# A minibinder at the surface of a DNA adenine methyltransferase

The starting design was an 82-residue minibinder that laid two helices, joined by a long loop, against a DNA N-6-adenine-methyltransferase from Bacilli. Every verdict on binding came from a computed assessment of the interface, and the structures too were predicted rather than measured.

Target sequence: MVNQALLSSNRDDWETPWDLFNELDARYHFTLDVCAIWWNAKLDEYFDEHQDGLSQAWSGRCWMNPPYGREIGKWVKKAHDEALVLHNCELVVCLLPARTDTKWFHRYVWDKHTKRPRPGVDVEFLEGRVKFLDLDGNPTNSAPFPSMIVVFQEDLKADVREVTSNDD

Starting binder: SEELEREYKNEFLPIFIEEEKERVREWKRERGISEDEDDDDYGSGSSKYYDQYDDEYDEFRDEFYREMREKKREFEREYRQQ

Predicted starting complex, target first:
Amino acid sequence: MVNQALLSSNRDDWETPWDLFNELDARYHFTLDVCAIWWNAKLDEYFDEHQDGLSQAWSGRCWMNPPYGREIGKWVKKAHDEALVLHNCELVVCLLPARTDTKWFHRYVWDKHTKRPRPGVDVEFLEGRVKFLDLDGNPTNSAPFPSMIVVFQEDLKADVREVTSNDD
Amino acid sequence: SEELEREYKNEFLPIFIEEEKERVREWKRERGISEDEDDDDYGSGSSKYYDQYDDEYDEFRDEFYREMREKKREFEREYRQQ
């Protein structure tokens, strides 16, 4: 039996379910979707494939659900750089496959020496499997991979300031 | 400000991107690493992974990013003086 998730997509696009996005949006108040599909962008402000978010300066509070192919590491690097190196944006919240065996995970997300997320990074591993949306916007079968939410935010590095859990 | 962000996007960001590409390529060449992406991979194998260059890459990254962050601060200071 072939992997049904791969057959149903034929693309690396794994569109975020609205309930997950809305929960995160209530917490982070996103202003920019950096990797959208124009007909199903999650926000009024977005970069789609024609604008190419990798080549743009990001701003505000960014949502990122990138393609899950060979280029995913470039997107993770970009999010890291915009929020933590260049400080072009306040934060980036990423929905990513929980591929803890990849180089991008250990370069940008996880610090193997401290055994914690890297400075400025927060990670939430999602329980269960996400039911991503199909081209018509309907939930499909559960993904063949676990997912995680990765947040890049400078305030997580040097400030003991708490993330406000009640107002998010 | 909007003008600072526009100037940054049009003038500083392209230079940063090209400089980083050049520095990474040079860093790889000095170590005999293929100029292809050192990726990674998506291999679903669960093999234990030792990468002798991860610590060296972290040091290289920290130094480069520190330099570029300082250059960005200088870029911003020049705007405040105008």
């Amino acid at each position: 039996m072939v992997n049904q998730a791969l057959l149903s997509s034929n693309r690396d696009d794994w569109e975020t379910p609205w309930d997950l996005f809305n929960e995160l949006d209530a917490r982070y108040h996103f202003t920019l979707d950096v990797c959208a599909i124009w007909w199903n962008a999650k926000l009024d402000e977005y970069f789609d494939e024609h604008q190419d978010g990798l080549s743009q300066a990001w701003s505000g509070r960014c949502w990122m659900n990138p393609p899950y192919g060979r280029e995913i590491g470039k997107w993770v690097k970009k999010a890291h750089d915009e929020a933590l190196v260049l400080h072009n944006c306040e934060l980036v919240v990423c929905l990513l496959p929980a591929r803890t065996d990849t180089k991008w995970f250990h370069r940008y997300v996880w610090d193997k020496h401290t055994k914690r997320p890297r400075p400025g990074v927060d990670v939430e591993f999602l329980e269960g499997r996400v039911k991503f949306l199909d081209l018509d916007g309907n939930p499909t079968n559960s993904a063949p991979f676990p997912s995680m939410i990765v947040v890049f935010q400078e305030d997580l590095k040097a400030d003991v300031r708490e993330v406000t859990s009640n107002d998010d | 400000s909007e003008e600072l962000e526009r100037e940054y996007k049009n003038e500083f960001l392209p230079i940063f991107i090209e400089e980083e590409k050049e520095r990474v390529r040079e860093w790889k060449r000095e170590r005999g690493i293929s100029e292809d992406e050192d990726d990674d991979d998506y291999g679903s194998g669960s093999s234990k992974y030792y990468d002798q260059y991860d610590d060296e890459y972290d040091e290289f990254r920290d130094e480069f990013y520190r330099e570029m962050r300082e250059k960005k601060r200088e870029f911003e200071r020049e705007y405040r003086q105008q």

On the binder's first helix, Phe16 rested against target Leu86 and Glu20 paired with target Lys77. Aspartates in the loop and second helix met the target's basic Lys103, Arg107, Lys112 and Arg118. Farther along, binder Tyr65, Arg69 and Lys72 lined the target from His80 to Asn88.

## The two helices and their partners

Trial 1 introduced K9N+R61L, which was predicted to come out far ahead of the starting design. Binder Lys9 had hydrogen-bonded to target Gln56, whereas Asn9 lay against target Asn88. Binder Arg61 had bonded to the backbone of target Arg107, but close to the target's like-charged Arg118. Leu61 only grazed Arg107, so any benefit may have come from relieving repulsion. The binder shifted, bringing its Asn10, Phe12 and Asp58 to target Ala57, Leu86 and Arg107, respectively. Both mutations were carried forward.

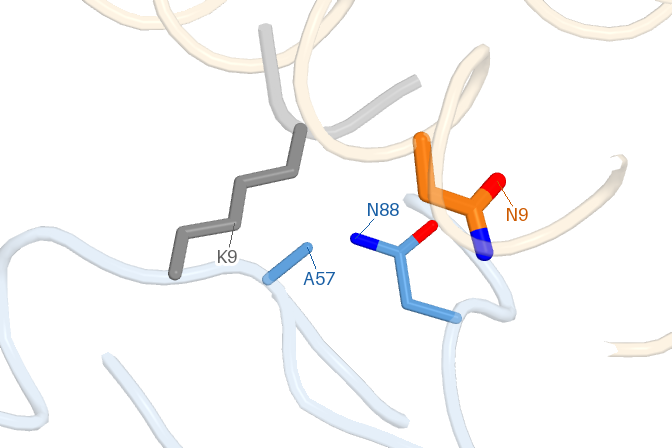
K9N near target Ala57 and Asn88, with the old binder laid onto the new pose, the old side chain gray, the new one orange and target residues blue. These views use one predicted model apiece and draw its polar contacts as dashes; the text goes by what most predictions agree on, which may be fewer bonds.

Following N10Q+D54N+D58E in trial 2, the modelled complex was far less stable than the running best. Binder Gln10 added a hydrogen bond to the backbone of target Ser55. However, the pose shifted, binder Asn54 lost the salt bridges to target Lys103 and Lys112, and Glu58 held target Arg118 but not Arg107. The lost charge pairs may together have outweighed the new bond.

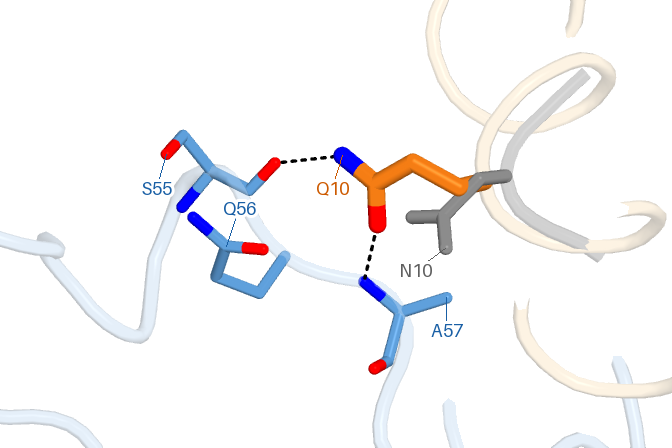
N10Q beside target Ser55, Gln56 and Ala57.

In trial 3, the model indicated that G43H+D58Q left the interface about as strong as before. Binder His43 made no lasting contact where glycine had brushed the target. Binder Gln58 leaned on target Arg118 in place of the salt bridges to Arg107 and Arg118, suggesting that this charge was dispensable here. The running best was retained.

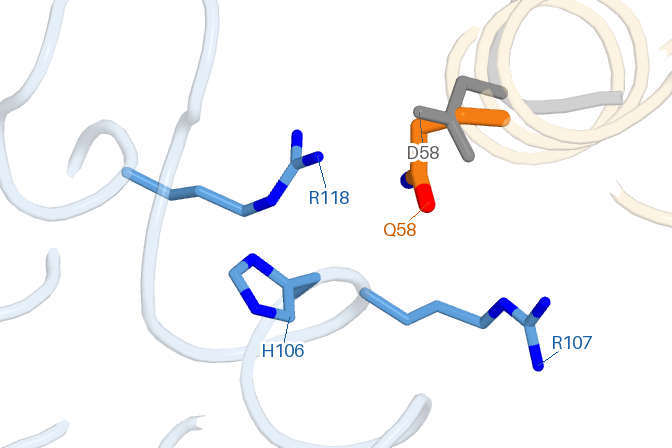
D58Q with target His106, Arg107 and Arg118.

For Y42T+L61D+Y65M, trial 4, the prediction was greatly weakened binding. Binder Tyr42 had lain against target Lys74 and Lys77, Tyr65 against target His80 and Val85, and Leu61 just within reach of target Arg107. The variant could not be placed reliably, so lost aromatic packing and an extra charge on an already acidic helix were only possible causes.

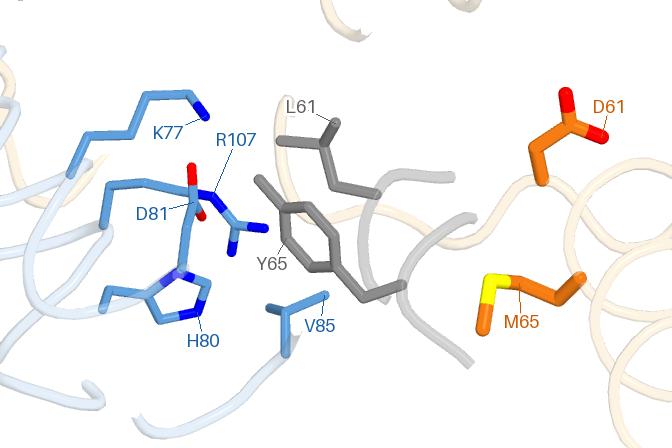
Y65M and L61D laid onto the earlier pose, near target His80, Val85 and Arg107.

Making N9K+R69A in trial 5 sent predicted binding sharply down. Binder Lys9 returned to target Gln56, and as the pose shifted, binder Asn10 and Phe12 lost the contacts gained in trial 1. Binder Arg69 had bonded to the backbone of target Leu84 and covered Val85, but alanine could only skim Val85. Either mutation could have been responsible.

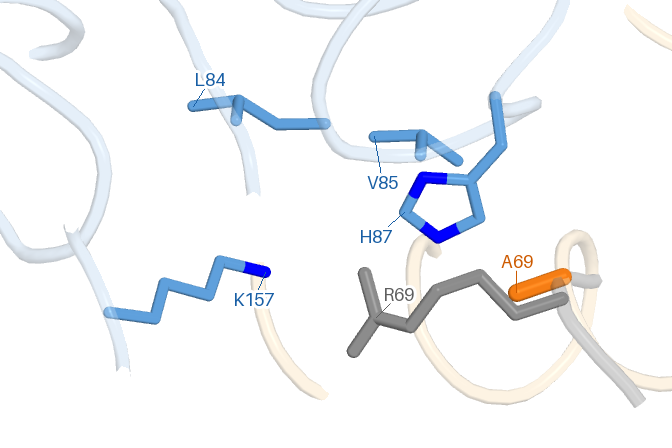
R69A near target Leu84, Val85 and Lys157.

Trial 6 tested Y8M+N10Q+Y65E, which came out ahead of the running best in the prediction. Binder position 8 had no stable contact before or after, and Gln10 preserved the bond to the backbone of target Ala57. Binder Glu65 kept tyrosine's packing against target His80 and Val85 and added a hydrogen bond to His80, perhaps offsetting its proximity to the target's acidic Asp81. All three mutations were kept. The presence of N10Q here suggested that it had not by itself caused the decline in trial 2.

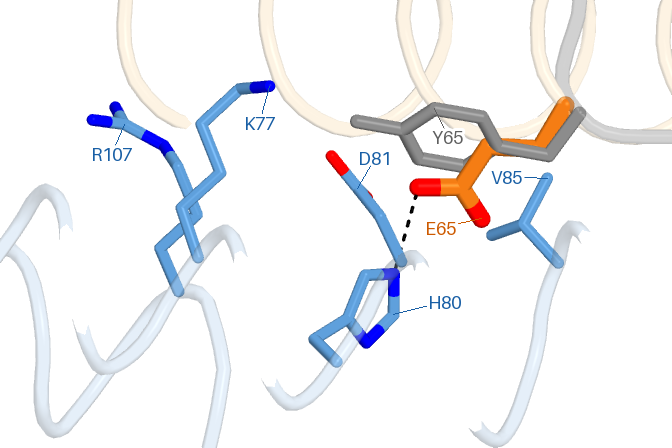
Y65E among target His80, Asp81, Val85 and Arg107.

## The connecting loop and the flanking helices

After D40N+R69S in trial 7, the computed complex was about equally stable. Binder position 40 still only brushed target Lys74. Binder Ser69 bonded to the target backbone at Val85, where arginine had bonded at Leu84. Set beside the alanine variant, this hinted that a hydrogen-bond donor mattered more than length or charge. Neither mutation was adopted.

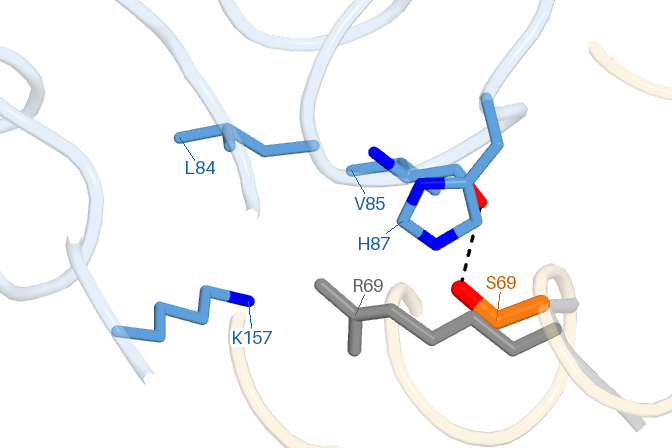
R69S beside target Leu84, Val85 and His87.

According to the model, D40F+G43S strengthened the interface in trial 8. Binder Asp40 had hardly reached target Arg70 and Lys74. Phe40 settled among target Gly73, Lys74, Lys77, Trp104 and Tyr108, and its backbone bonded to those of Lys103 and Trp104. Aromatic rings and the hydrocarbon stems of lysines offer a phenyl group a suitable nonpolar setting. Binder Ser43 made no steady contact, so Phe40 seemed the likelier contributor, although replacing glycine could also have restrained the loop. The pair entered the running best.

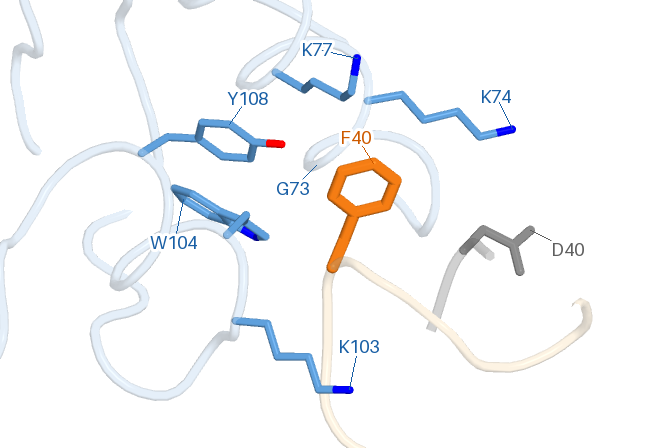
D40F among target Gly73, Lys74, Lys77, Trp104 and Tyr108, with the old binder laid onto the new pose.

The call on L13F+K72L in trial 9 was much weaker predicted binding, and no dependable pose emerged. Binder Leu13 had fitted against target Gln56 and Ala57, while Lys72 had bonded to target Asn88 and the Leu86 backbone. A leucine side chain cannot donate those bonds, and phenylalanine may have crowded its site, but the effects were not separated.

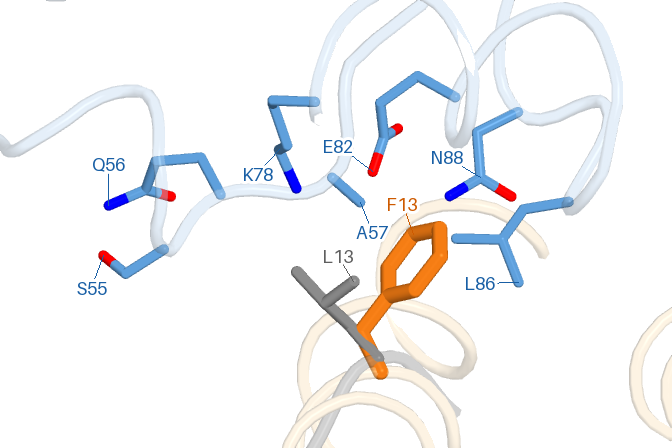
L13F laid onto the earlier pose, near target Gln56, Ala57 and Leu86.

With L13E+D39Y+E65Q in trial 10, expected binding went down. Binder Glu13 kept leucine's packing and gained bonds to target Lys78 and Asn88, but approached the target's like-charged Glu82. Binder Gln65 lacked the salt bridge that Glu65 had by then formed with target Arg107, and Tyr39 lost a faint contact with target Lys103. The pose shifted and binder Phe40 shed some packing, so the new polar contacts apparently did not repay their cost.

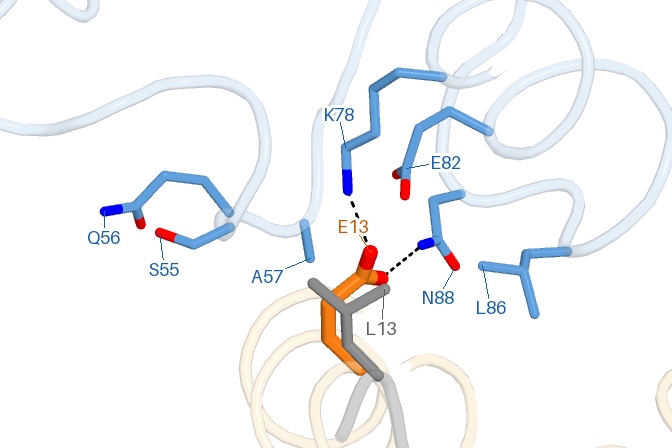
L13E with target Gln56, Ala57, Lys78, Glu82 and Asn88.

## Around target Lys77, Trp104 and Arg107

Trial 11 tested E20D+F40W+E65D, predicted to fall far behind the running best. The binder took a different pose, with its Trp40 against target Tyr68, Gly69, Pro97 and Arg99. The binder glutamates had paired with target Lys77 and Arg107, whereas the shorter aspartates bonded to target Thr100 and Gly128. Charge and aromatic character were conserved, which suggested that reach and size mattered too.

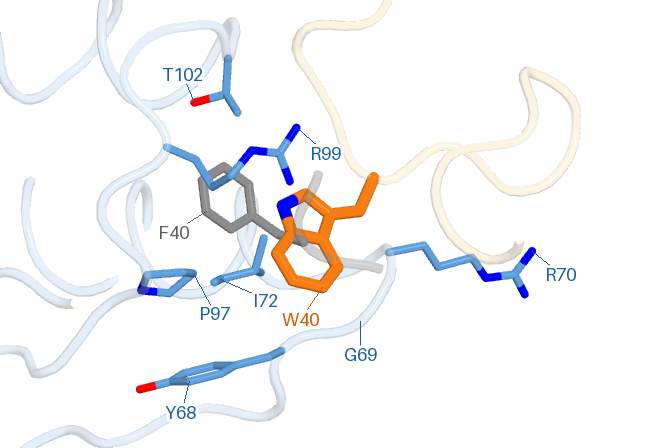
F40W near target Tyr68, Gly69, Pro97 and Arg99, with the old binder laid onto the new pose.

Following F40Q+Y53F+D62Q in trial 12, the predicted complex was less stable. Binder Gln40 gave up the ring's packing and merely grazed target Arg70, Gln62 lost a salt bridge to target Arg107, and position 53 still lacked a steady partner. Binder Tyr42 moved onto target Trp104 and binder Asp54 paired with Arg107, perhaps compensating in part.

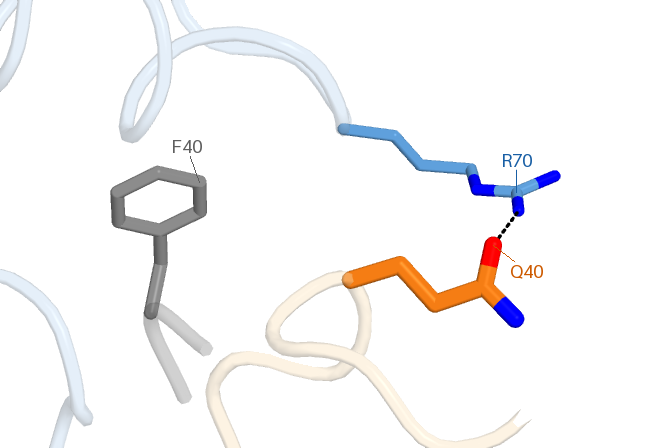
F40Q near target Arg70, with the old binder laid onto the new pose.

In trial 13, the model had Q10Y+L61W weakening the interface greatly. Binder Gln10 had held target Ala57, and Leu61 had rested on target Arg107. In the shifted pose, their replacements met target Arg116 and Pro146, and binder Phe40 lost part of its packing. One or both rings were probably too bulky for the earlier arrangement.

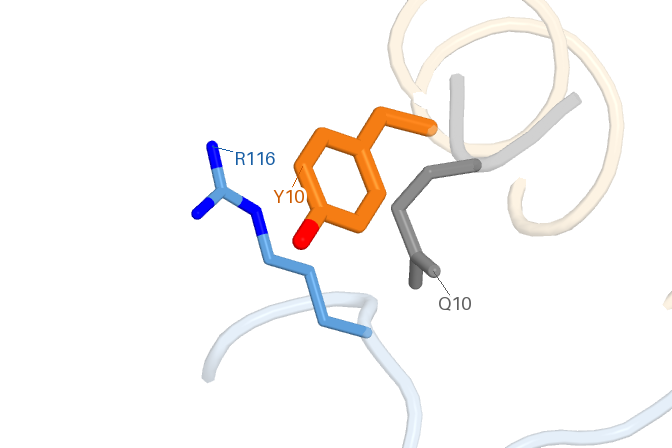
Q10Y beside target Arg116, with the old binder laid onto the new pose.

## The target's Asp81 to Asn88 stretch and its basic patch

The verdict on F16M+D54G+D55Y, trial 14, was a large drop in predicted binding. Binder Phe16 had covered target Asp81, Val85 and Leu86, but Met16 found no lasting partner. Binder Tyr55 forfeited a salt bridge to target Lys112. Binder Gly54, like the aspartate, scarcely met target Lys103, although glycine may have loosened the helix. The pose shifted, and binder Asn9 and Gln10 lost their earlier hydrogen bonds.

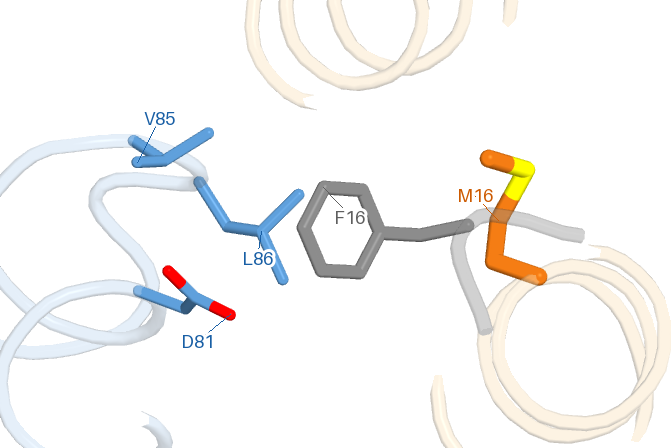
F16M with target Asp81, Val85 and Leu86.

Making N9K+E20Q in trial 15 lowered expected binding steeply and left no trustworthy pose. Binder Asn9 had bonded to target Asn88, and Glu20 had paired with target Lys77. Both returns to Lys9 thus accompanied large losses, which pointed toward asparagine, although removal of the salt bridge could also have explained this one.

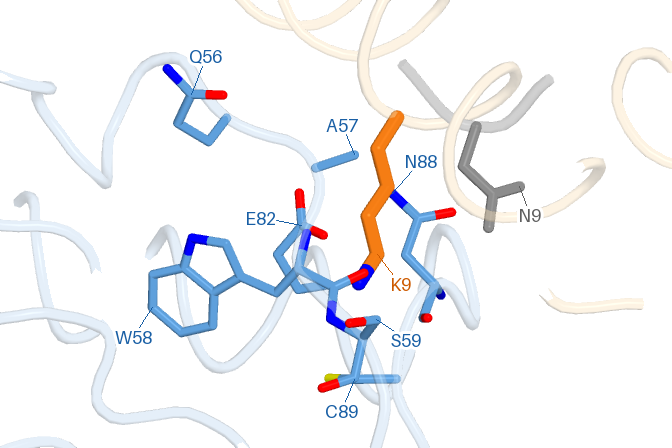
N9K laid onto the earlier pose, near target Gln56, Ala57 and Asn88.

Trial 16 tested D41E+D51Y+K72R, which was predicted to trail the running best. Binder Glu41 kept the contacts with target Arg99 and Thr102, and Tyr51 lost only a marginal touch on target Lys103. Binder Arg72 still bonded to the backbone of target Leu86 but no longer to Asn88. That missing bond was a plausible cause, though it was not isolated.

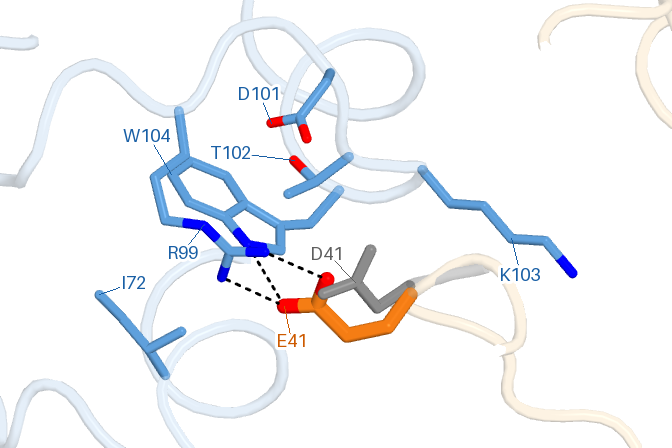
D41E near target Arg99, Thr102 and Lys103.

## The interface as a whole

The best design overall was that of trial 8, carrying Y8M+K9N+N10Q+D40F+G43S+R61L+Y65E. Its interface was modelled with confidence, and its predicted binding was far better than that of the start.

Final binder: SEELEREMNQEFLPIFIEEEKERVREWKRERGISEDEDDFDYSSGSSKYYDQYDDEYDEFLDEFEREMREKKREFEREYRQQ

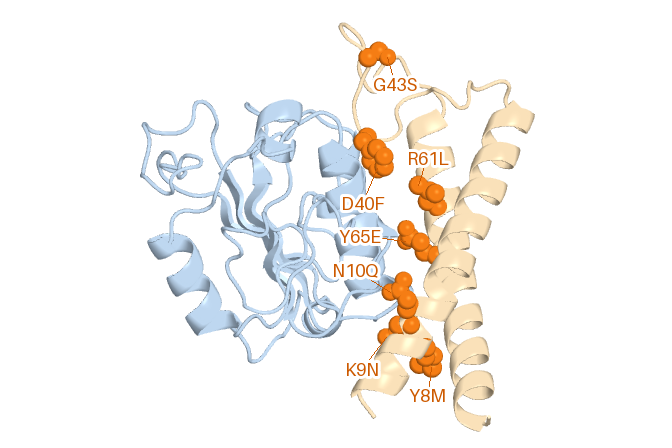
The final complex, with the target pale blue, the binder pale orange and side chains that differ from the start as orange spheres.

Because mutations came in groups, the preferences at single positions remained inferences. On the binder's first helix, the predictions favored amides at 9 and 10 for target Asn88 and Ala57, nonpolar Phe12, Leu13 and Phe16 over target Ala57, Val85 and Leu86, and Glu20 opposite target Lys77. In the loop they favored phenylalanine at 40, beside target Trp104 and Tyr108. On the second helix they favored uncharged Leu61, acids at 55, 62 and 65 facing target Lys112 and Arg107, and hydrogen-bond donors for the target backbone from Leu84 to Leu86: arginine or serine at 69, and lysine at 72.

The predictions disfavored binder variants with lysine at 9, large rings at 10, 13 or 61, a replacement for Phe16, Phe40 or Lys72, or shortened acids at 20 and 65. Even conservative exchanges accompanied losses, so this target appeared to want the proper reach and shape as well as complementary charge.